A phenylalanine sits on a strand of the target, a META domain-containing protein from Curvibacter, offering an aromatic ring to any binder that approaches. Nearby lie several arginines and a loop rich in methionine. The binder is a nanobody (VHH), numbered here sequentially along its chain. Every structure and every verdict on binding below is computed, not measured.

Target: MVQRSFVRPRFRALPALLATATLLSACAQAPALPELSDTRWQGDGHPPTQLRLDASGQASGFGGCNRFSGRWRIEGGQLRLGPLATTRMMCLTPGGEQEGPFLASLEATRSARLEGGRLLLLDAQGQVLQTLQPAP

Starting nanobody: QVQLQESGGGLVQPGGSLRLSCAASGSTSSIFLAGWYRQAPGKQREPVAISDESGRTEYAEPVKGRFTISRDNAQNKVYLQMNSLKPEDTAVYYCWLFFREDFDESWGQGTQVTVSS

A model of the two together, with the target as the first chain:
């Protein structure tokens, strides 16, 4: 003797299965780094800061008072600059005051992005540290 | 290969004037930043004046209102007009140029300025 089976309702086949499957597309992907070899950049300071990245992995430029030099590379998908060494000239203001923060921002850089022809240098959290124009 | 040569230094009495000139030769790079530095005996080289491409200038406090930096980009020359000279302005004056194409600095050999009675 058999009876009844009210097993029907289980077919909500809507098994959120799909719902769970769809959320994956919310994962943000880190943007690819732009091509930086043999590029020259300048900031808005007075005098304007200067940054050169050459294909040999040398980083060089002007921090507003002193010339600087060091290395740049892509390491584990991250942009790295430094350590940076400087000349040791006495400085005028405000050019001299901008130099420390500028060089620190270069050494804190972990990524970069191009927006409207400007180079954005970003920290590990994606915050903008520097916005640079192409140097002529 | 870029060589900078200063001229216009010399001996002058207090209250006098001099005009320094800096000429670049060798590379044909355009001047991006221009400056004058000075070094008195036993002192560190110090900045005097800086000019950027837009013509914006900065001056050391002791020289504001007395010194004027200017540039002639067509001739690759930079000038320092020094008025109302004082004994404390006595130093070797150095031209400093930052070239756009070279993306590096160059220094002149220096010119002596002596302000004395």
């Amino acid at each position: 003797m058999v009876q009844r089976s009210f097993v029907r309702p289980r077919f909500r086949a809507l098994p959120a299965l799909l719902a769970t499957a769809t959320l994956l597309s919310a994962c943000a992907q880190a943007p690819a780094l732009p091509e930086l070899s043999d590029t020259r950049w300048q900031g808005d300071g007075h005098p304007p800061t200067q940054l050169r990245l050459d294909a040999s992995g040398q980083a060089s430029g002007f921090g507003g008072c002193n010339r600087f030099s060091g290395r740049w590379r892509i390491e584990g998908g991250q942009l790295r600059l430094g350590p940076l060494a400087t000349t040791r000239m006495m400085c005028l203001t405000p050019g001299g005051e901008q130099e420390g923060p500028f060089l620190a921002s270069l050494e804190a850089t972990r990524s970069a992005r191009l927006e409207g022809g400007r180079l954005l240098l970003l920290d590990a959290q994606g915050q903008v540290l520097q916005t640079l124009q192409p140097a002529p | 290969q870029v060589q900078l040569q200063e001229s216009g230094g010399g001996l002058v009495q207090p209250g006098g004037s001099l005009r320094l000139s800096c000429a670049a030769s060798g590379s044909t790079s355009s001047i991006f930043l221009a400056g004058w530095y000075r070094q008195a005996p036993g002192k560190q080289r110090e900045p005097v004046a800086i000019s950027d491409e837009s013509g914006r200038t900065e001056y050391a406090e002791p020289v504001k209102g007395r010194f004027t930096i200017s540039r002639d980009n067509a001739q690759n020359k930079v000038y320092l007009q020094m008025n109302s000279l004082k004994p404390e302005d006595t130093a070797v004056y150095y031209c400093w140029l930052f070239f756009r194409e070279d993306f590096d600095e160059s220094w002149g050999q220096g010119t002596q300025v002596t302000v004395s009675s």

In the starting model, the nanobody's CDR3 lies across the target's strands, meeting R40, Q50, R52, R67 and that phenylalanine, F62. Its framework and CDR2 cover the target's stretch from M89 to P94. Each round alters the parent sequence, the best design so far, and is judged against it.

The first round tries R100V in CDR3, where the arginine rests against the target's P136 and hydrogen bonds through its backbone to the target's R40. Predicted affinity falls sharply, and the variant cannot be placed reliably on the target. Valine keeps the backbone atoms, so the loss probably comes from its short, branched side chain.

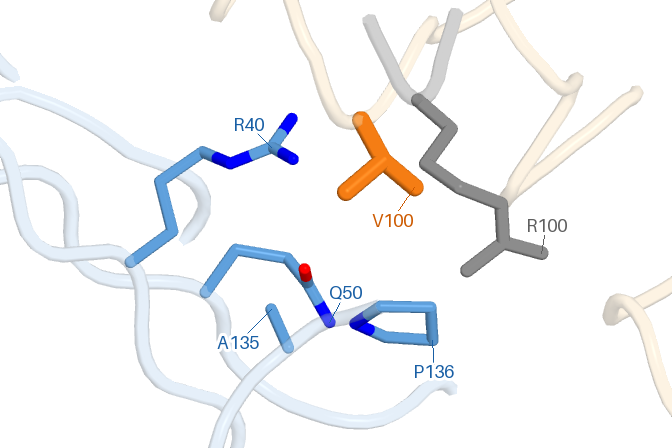
R100V laid onto the parent's pose near target R40, Q50 and P136, with the old side chain gray, the new one orange and target residues blue. Each close-up shows one of several predicted models, with close polar atoms joined by dashes; the text goes by what most predictions agree on, which may be fewer bonds.

Round two combines F98Y, R100F and D104E, all in CDR3. F98 touches the target's Q50, R100 meets its R40 and P136, and D104 forms a salt bridge with its R67. Computed binding goes far down, with no trustworthy pose. Two substitutions are conservative, which makes the lost arginine a suspect, but their effects cannot be separated.

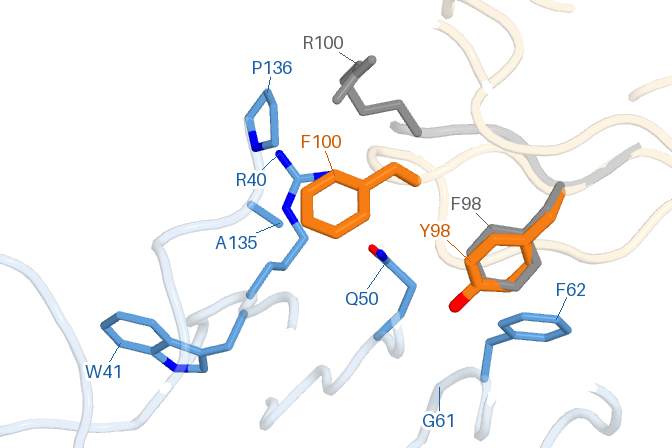
R100F and F98Y laid onto the parent's pose near target R40, Q50, F62 and P136.

Next comes L33I in CDR1, where leucine lies against the target's P47 and F62. Predicted affinity is about the same, and the parent sequence stays. Isoleucine touches the same rings, as might be expected of an equally large hydrophobic residue. Elsewhere, the binder's D52 reaches target P47 and its E101 gains a backbone hydrogen bond to target R40, to no clear benefit.

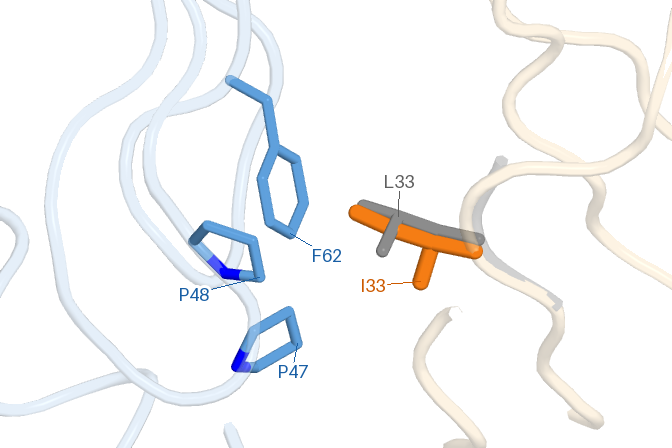
L33I beside target P47, P48 and F62.

Round four, E105R, reverses the charge of a CDR3 glutamate that lies along the target's R67 and forms a salt bridge with it. Computed binding hardly moves, and the substitution is not kept. The nanobody adopts a different pose, however, with R105 against the target's P101. The tie therefore says little about whether the salt bridge matters in the original arrangement.

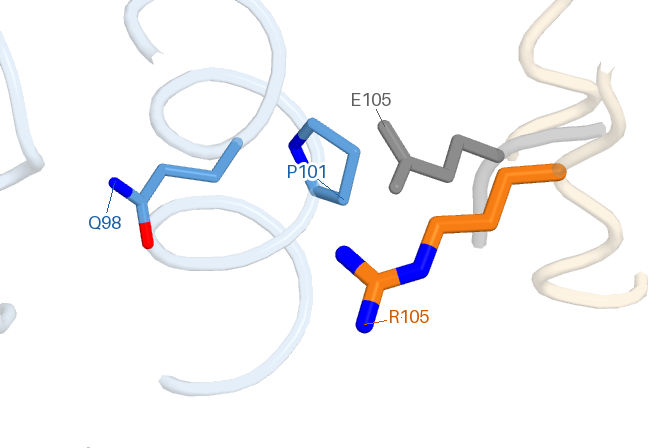
E105R near target Q98 and P101, with the old binder laid onto the new pose.

In round five, W96N replaces a tryptophan at the base of CDR3 that contacts the target's F62. Predicted affinity is much lower, and no dependable complex emerges. A small polar amide is a poor stand-in for a broad ring, which may both cover hydrophobic surface and support the nanobody's own loop.

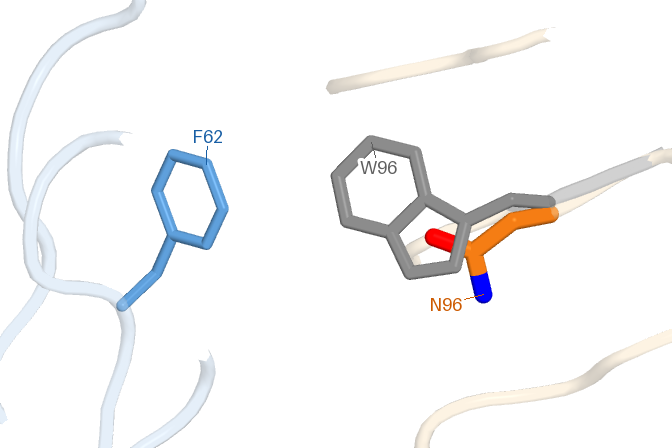
W96N laid onto the parent's pose beside target F62.

Round six brings F32M in CDR1 together with R100D and F103S in CDR3. On the target, F32 touches P48 and Q50, R100 meets R40 and P136, and F103 spreads over R40, Q50, L51 and R52. Computed binding goes down steeply, leaving the pose uncertain. Two aromatic rings vanish and an arginine gives way to an acid, and any of these could be responsible.

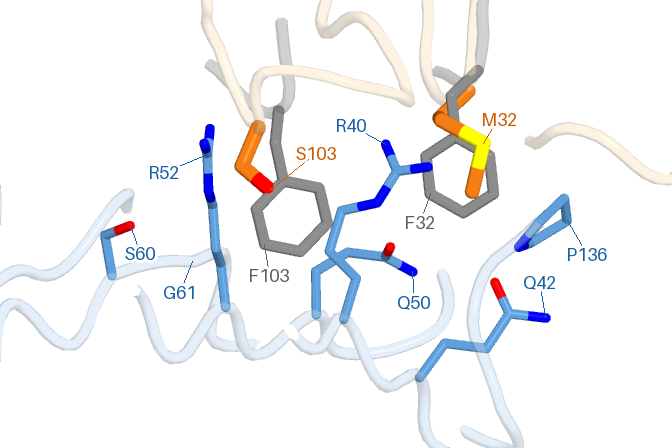
F103S and F32M laid onto the parent's pose near target R40, Q42, Q50 and R52.

Round seven makes F103L alone, exchanging the ring that covers the target's R40, Q50, L51 and R52. Predicted affinity rises, and this variant becomes the parent sequence. Leucine keeps only target Q50 and R52 as partners, while its neighbors rearrange. The binder's F32 now reaches F62, F98 reaches R67, and E101 makes a backbone hydrogen bond to R52. The binder's R45, W96 and E105 lose their packing against target M89, F62 and R67, respectively. A smaller, more flexible side chain plausibly lets CDR3 settle better on the strands.

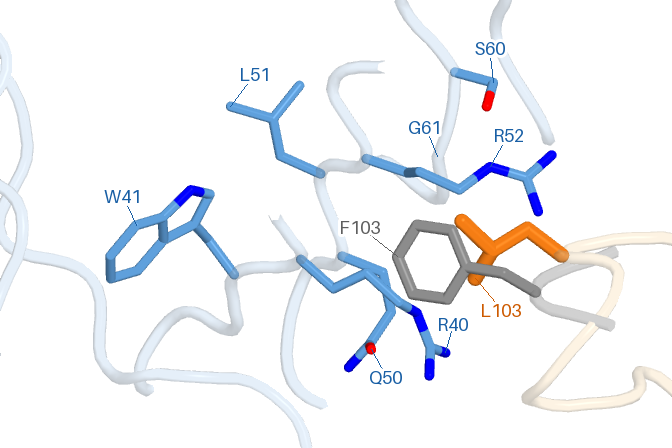
F103L among target R40, Q50, L51, R52 and G61.

Round eight applies F32Y, R100K and L103V. In this parent, F32 contacts the target's P48, Q50 and F62, and L103 its Q50 and R52. R100 touches target P136 and hydrogen bonds to Q42 as well as R40. Predicted affinity falls a long way, and the model finds no convincing placement. Each substitution looks mild, and none can be singled out, but keeping a positive charge at position 100 does not protect this combination.

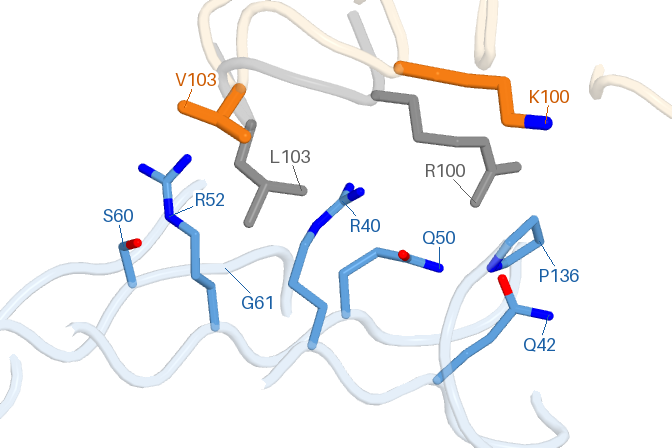
L103V and R100K laid onto the parent's pose near target R40, Q42, Q50, R52 and P136.

Round nine tests R100Q by itself, at the arginine that engages the target's R40, Q42 and P136. Computed binding goes down heavily. Glutamine gives up those partners and hydrogen bonds to target Q50 instead. The binder's E46 also leaves target M90, and its D102 loses a backbone hydrogen bond to target R52. Being polar is apparently not enough here, and arginine's reach and flat, charged tip may be what holds the loop in place.

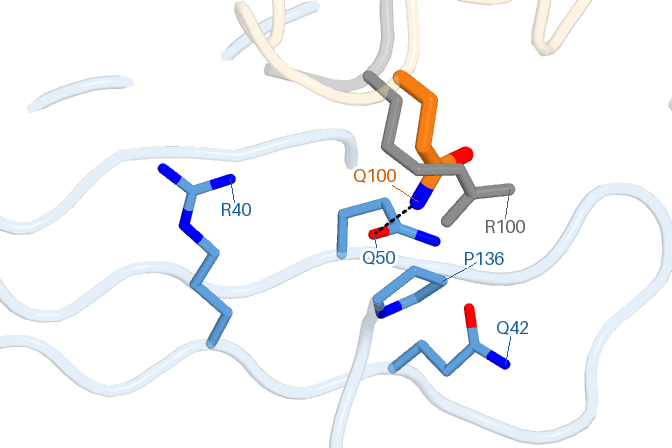
R100Q with target R40, Q42, Q50 and P136.

With I50P, round ten turns to CDR2, where isoleucine packs against the target's L92. Predicted affinity is far lower, and the pose is unresolved. Proline shortens the hydrophobic side chain and removes a backbone hydrogen bond donor, so it may disturb the nanobody's strand as well as the contact.

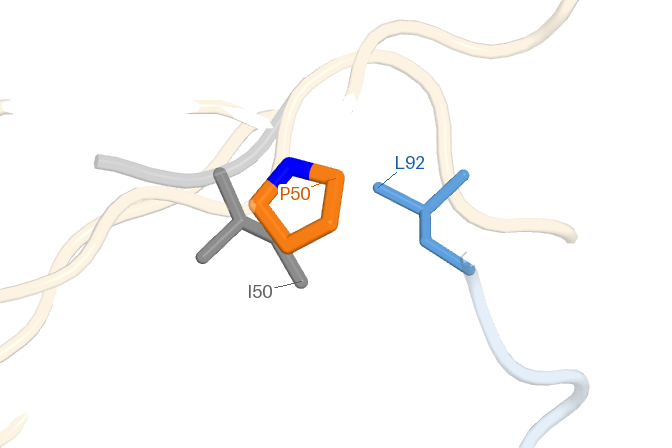
I50P laid onto the parent's pose beside target L92.

Round eleven returns to L33I, now in a parent carrying L103. The leucine at position 33 still rests on the target's P47 and F62. This time computed binding goes up, and the substitution is carried forward. Isoleucine keeps both partners, the binder's I50 gains contact with target P47, and D102 loses its backbone hydrogen bond to target R52. These small shifts do not clearly explain the gain, but the contrast with round three suggests that a substitution's value can depend on the sequence around it.

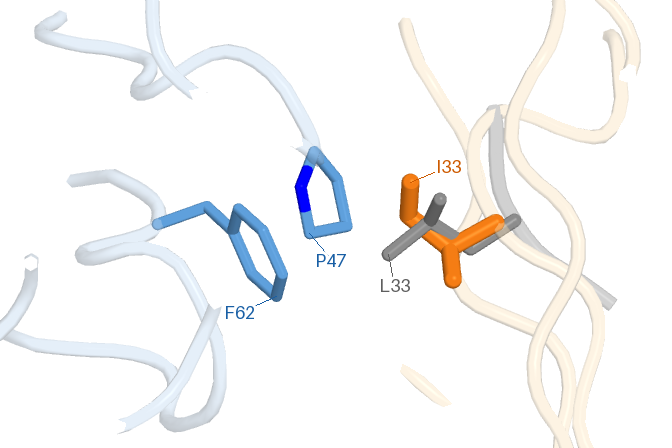
L33I beside target P47 and F62.

Round twelve, F98W, enlarges a CDR3 ring that sits against the target's F62 and R67. Predicted affinity falls markedly. Tryptophan retains both contacts, adds target G61 and hydrogen bonds to target Q50, and the binder's W96 returns to F62. Meanwhile, the binder's F32 comes off F62 and its E58 comes off target L92. The larger ring seems to win its own contacts by displacing its neighbors.

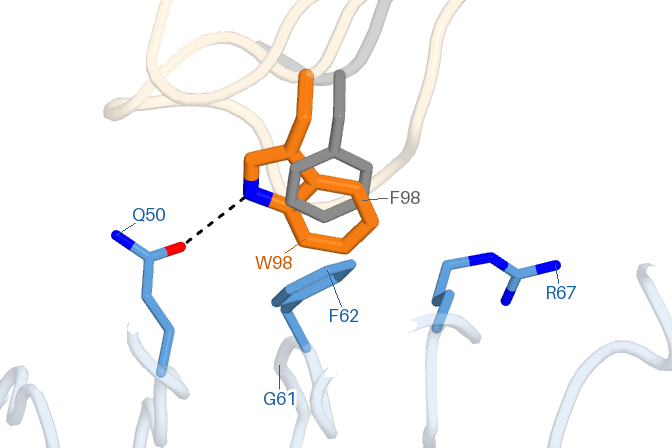
F98W among target Q50, G61, F62 and R67.

R100N follows in round thirteen. Here the arginine touches the target's P136 and makes its backbone hydrogen bond to R40. The result is a much lower predicted affinity. Asparagine loses both contacts and bonds through its backbone to target R52, while the binder's E101 forms a salt bridge with R40. Like glutamine, it is probably too short to do arginine's job, and the new salt bridge does not compensate.

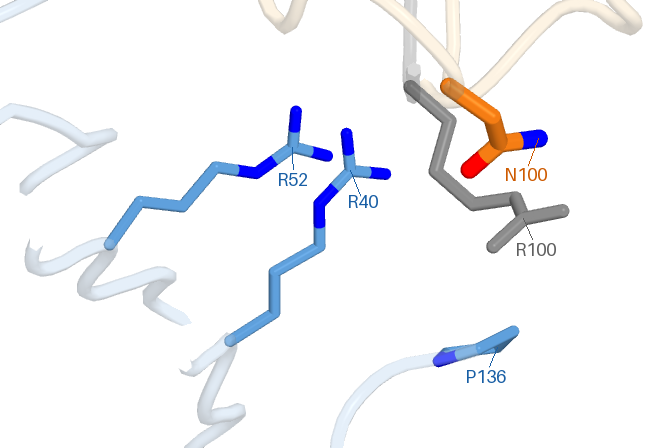
R100N with target R40, R52 and P136.

Round fourteen makes L103I, at the leucine lying on the target's Q50 and R52. Computed binding goes down by a wide margin. Isoleucine keeps R52, leaves Q50 for G61, and makes a backbone hydrogen bond to target R67. The binder's F32 and W96 pick up target Q42 and F62, respectively, but R100 loses its bond to R40. Since the two isomers are equal in size, shape is the likely cause: branching next to the backbone may force the loop into a less favorable path.

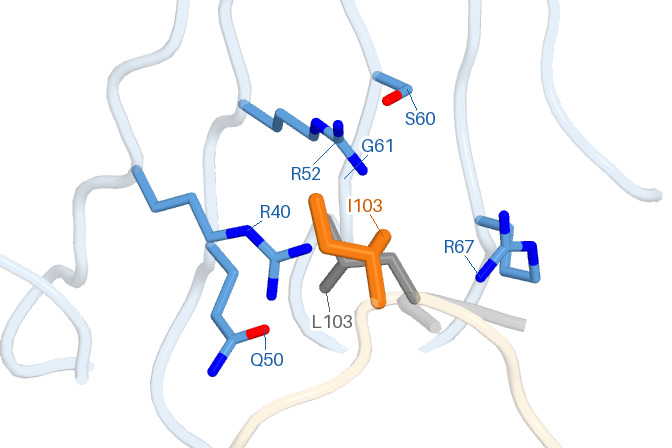
L103I among target R40, Q50, R52, G61 and R67.

In round fifteen, R100T replaces the arginine that meets the target's R40 and P136. Predicted affinity falls drastically, and no credible pose remains. Threonine resembles valine in shape, and its hydroxyl evidently does not make up for the missing length and charge.

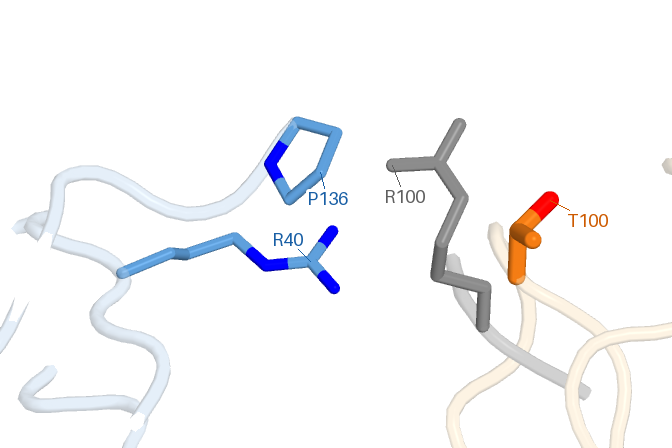
R100T laid onto the parent's pose near target R40 and P136.

Round sixteen tries D102I in CDR3, where aspartate only grazes the target's R52. Computed binding goes far down, without a reliable model of the complex. So slight a contact does not explain the loss. One possibility is that a branched isoleucine suits this part of the loop's backbone poorly.

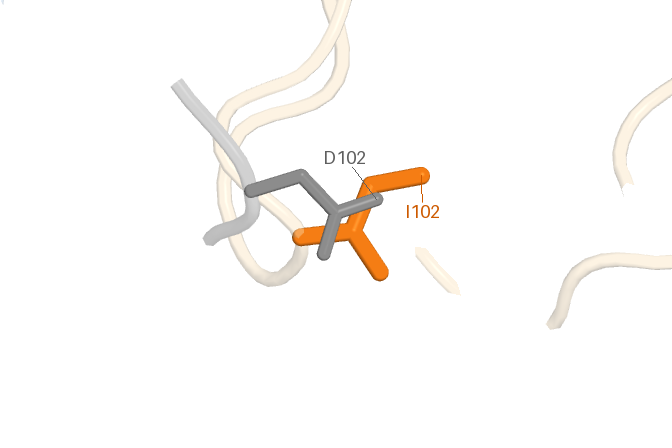
D102I laid onto the parent's pose, with no target residue close enough to be drawn.

Round seventeen joins D52E in CDR2 with F98L and D102Y in CDR3. The binder's D52 touches target P47, F98 lies against target F62 and R67, and D102 skims target R52. Predicted affinity is higher, and all three substitutions are kept. The longer E52 reaches target P48 as well as P47, L98 holds the same partners as phenylalanine, and Y102 remains marginal. The binder's R100 moves its backbone hydrogen bond from target R40 to R52, despite the nearness of two positive charges. E101 forms a salt bridge with R40, while D104 loses its bridge to R67. Less bulk at position 98 would fit the result with tryptophan, but no substitution can be credited alone. The tyrosine does show that position 102 need not be acidic in this setting.

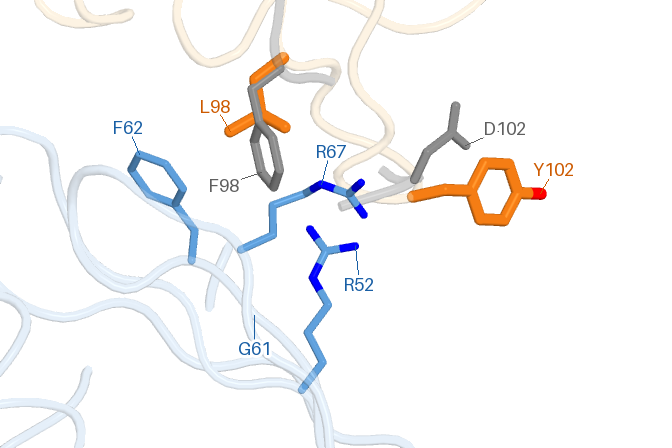
F98L and D102Y near target R52, G61, F62 and R67.

This variant is the best overall. It carries L33I, D52E, F98L, D102Y and F103L, its interface is modelled with confidence, and its predicted affinity is far higher than that of the starting nanobody.

Final nanobody: QVQLQESGGGLVQPGGSLRLSCAASGSTSSIFIAGWYRQAPGKQREPVAISEESGRTEYAEPVKGRFTISRDNAQNKVYLQMNSLKPEDTAVYYCWLLFREYLDESWGQGTQVTVSS

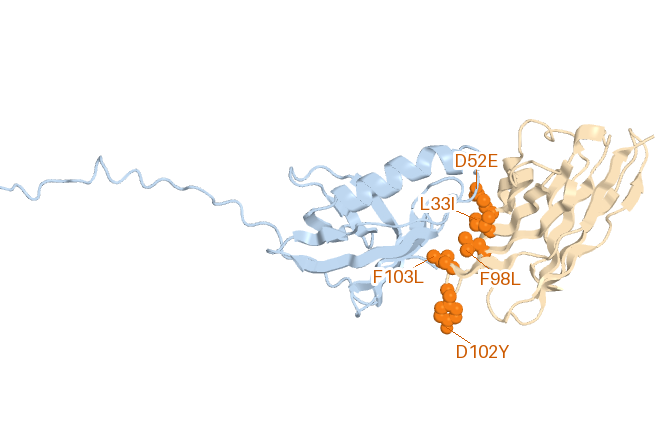
The final complex, with the target pale blue, the binder pale orange and side chains that differ from the start as orange spheres.

On the target's strands, the predictions favor a CDR3 with arginine at position 100, reaching target Q42 and P136. Every variant that replaces it fares much worse. They also favor leucine at 103, over target Q50, R52 and G61, in preference to phenylalanine or isoleucine. In the final model, the binder's E101 and E105 pair with target R40 and R67, although neither bridge is shown to be necessary.

Around the target's F62 and the prolines at 47 and 48, the predictions favor hydrophobic side chains of moderate size, supplied by the binder's F32, I33 and L98, with E52 alongside. The target's M89 to L92 loop is covered by the binder's Y37, P47, I50, W96 and W107, of which only I50 and W96 are tested, and both are best left in place. The substitutions to avoid are a small polar residue such as asparagine at 96, proline at 50, tryptophan at 98, isoleucine at 102 or 103, and any shortening of the arginine at 100.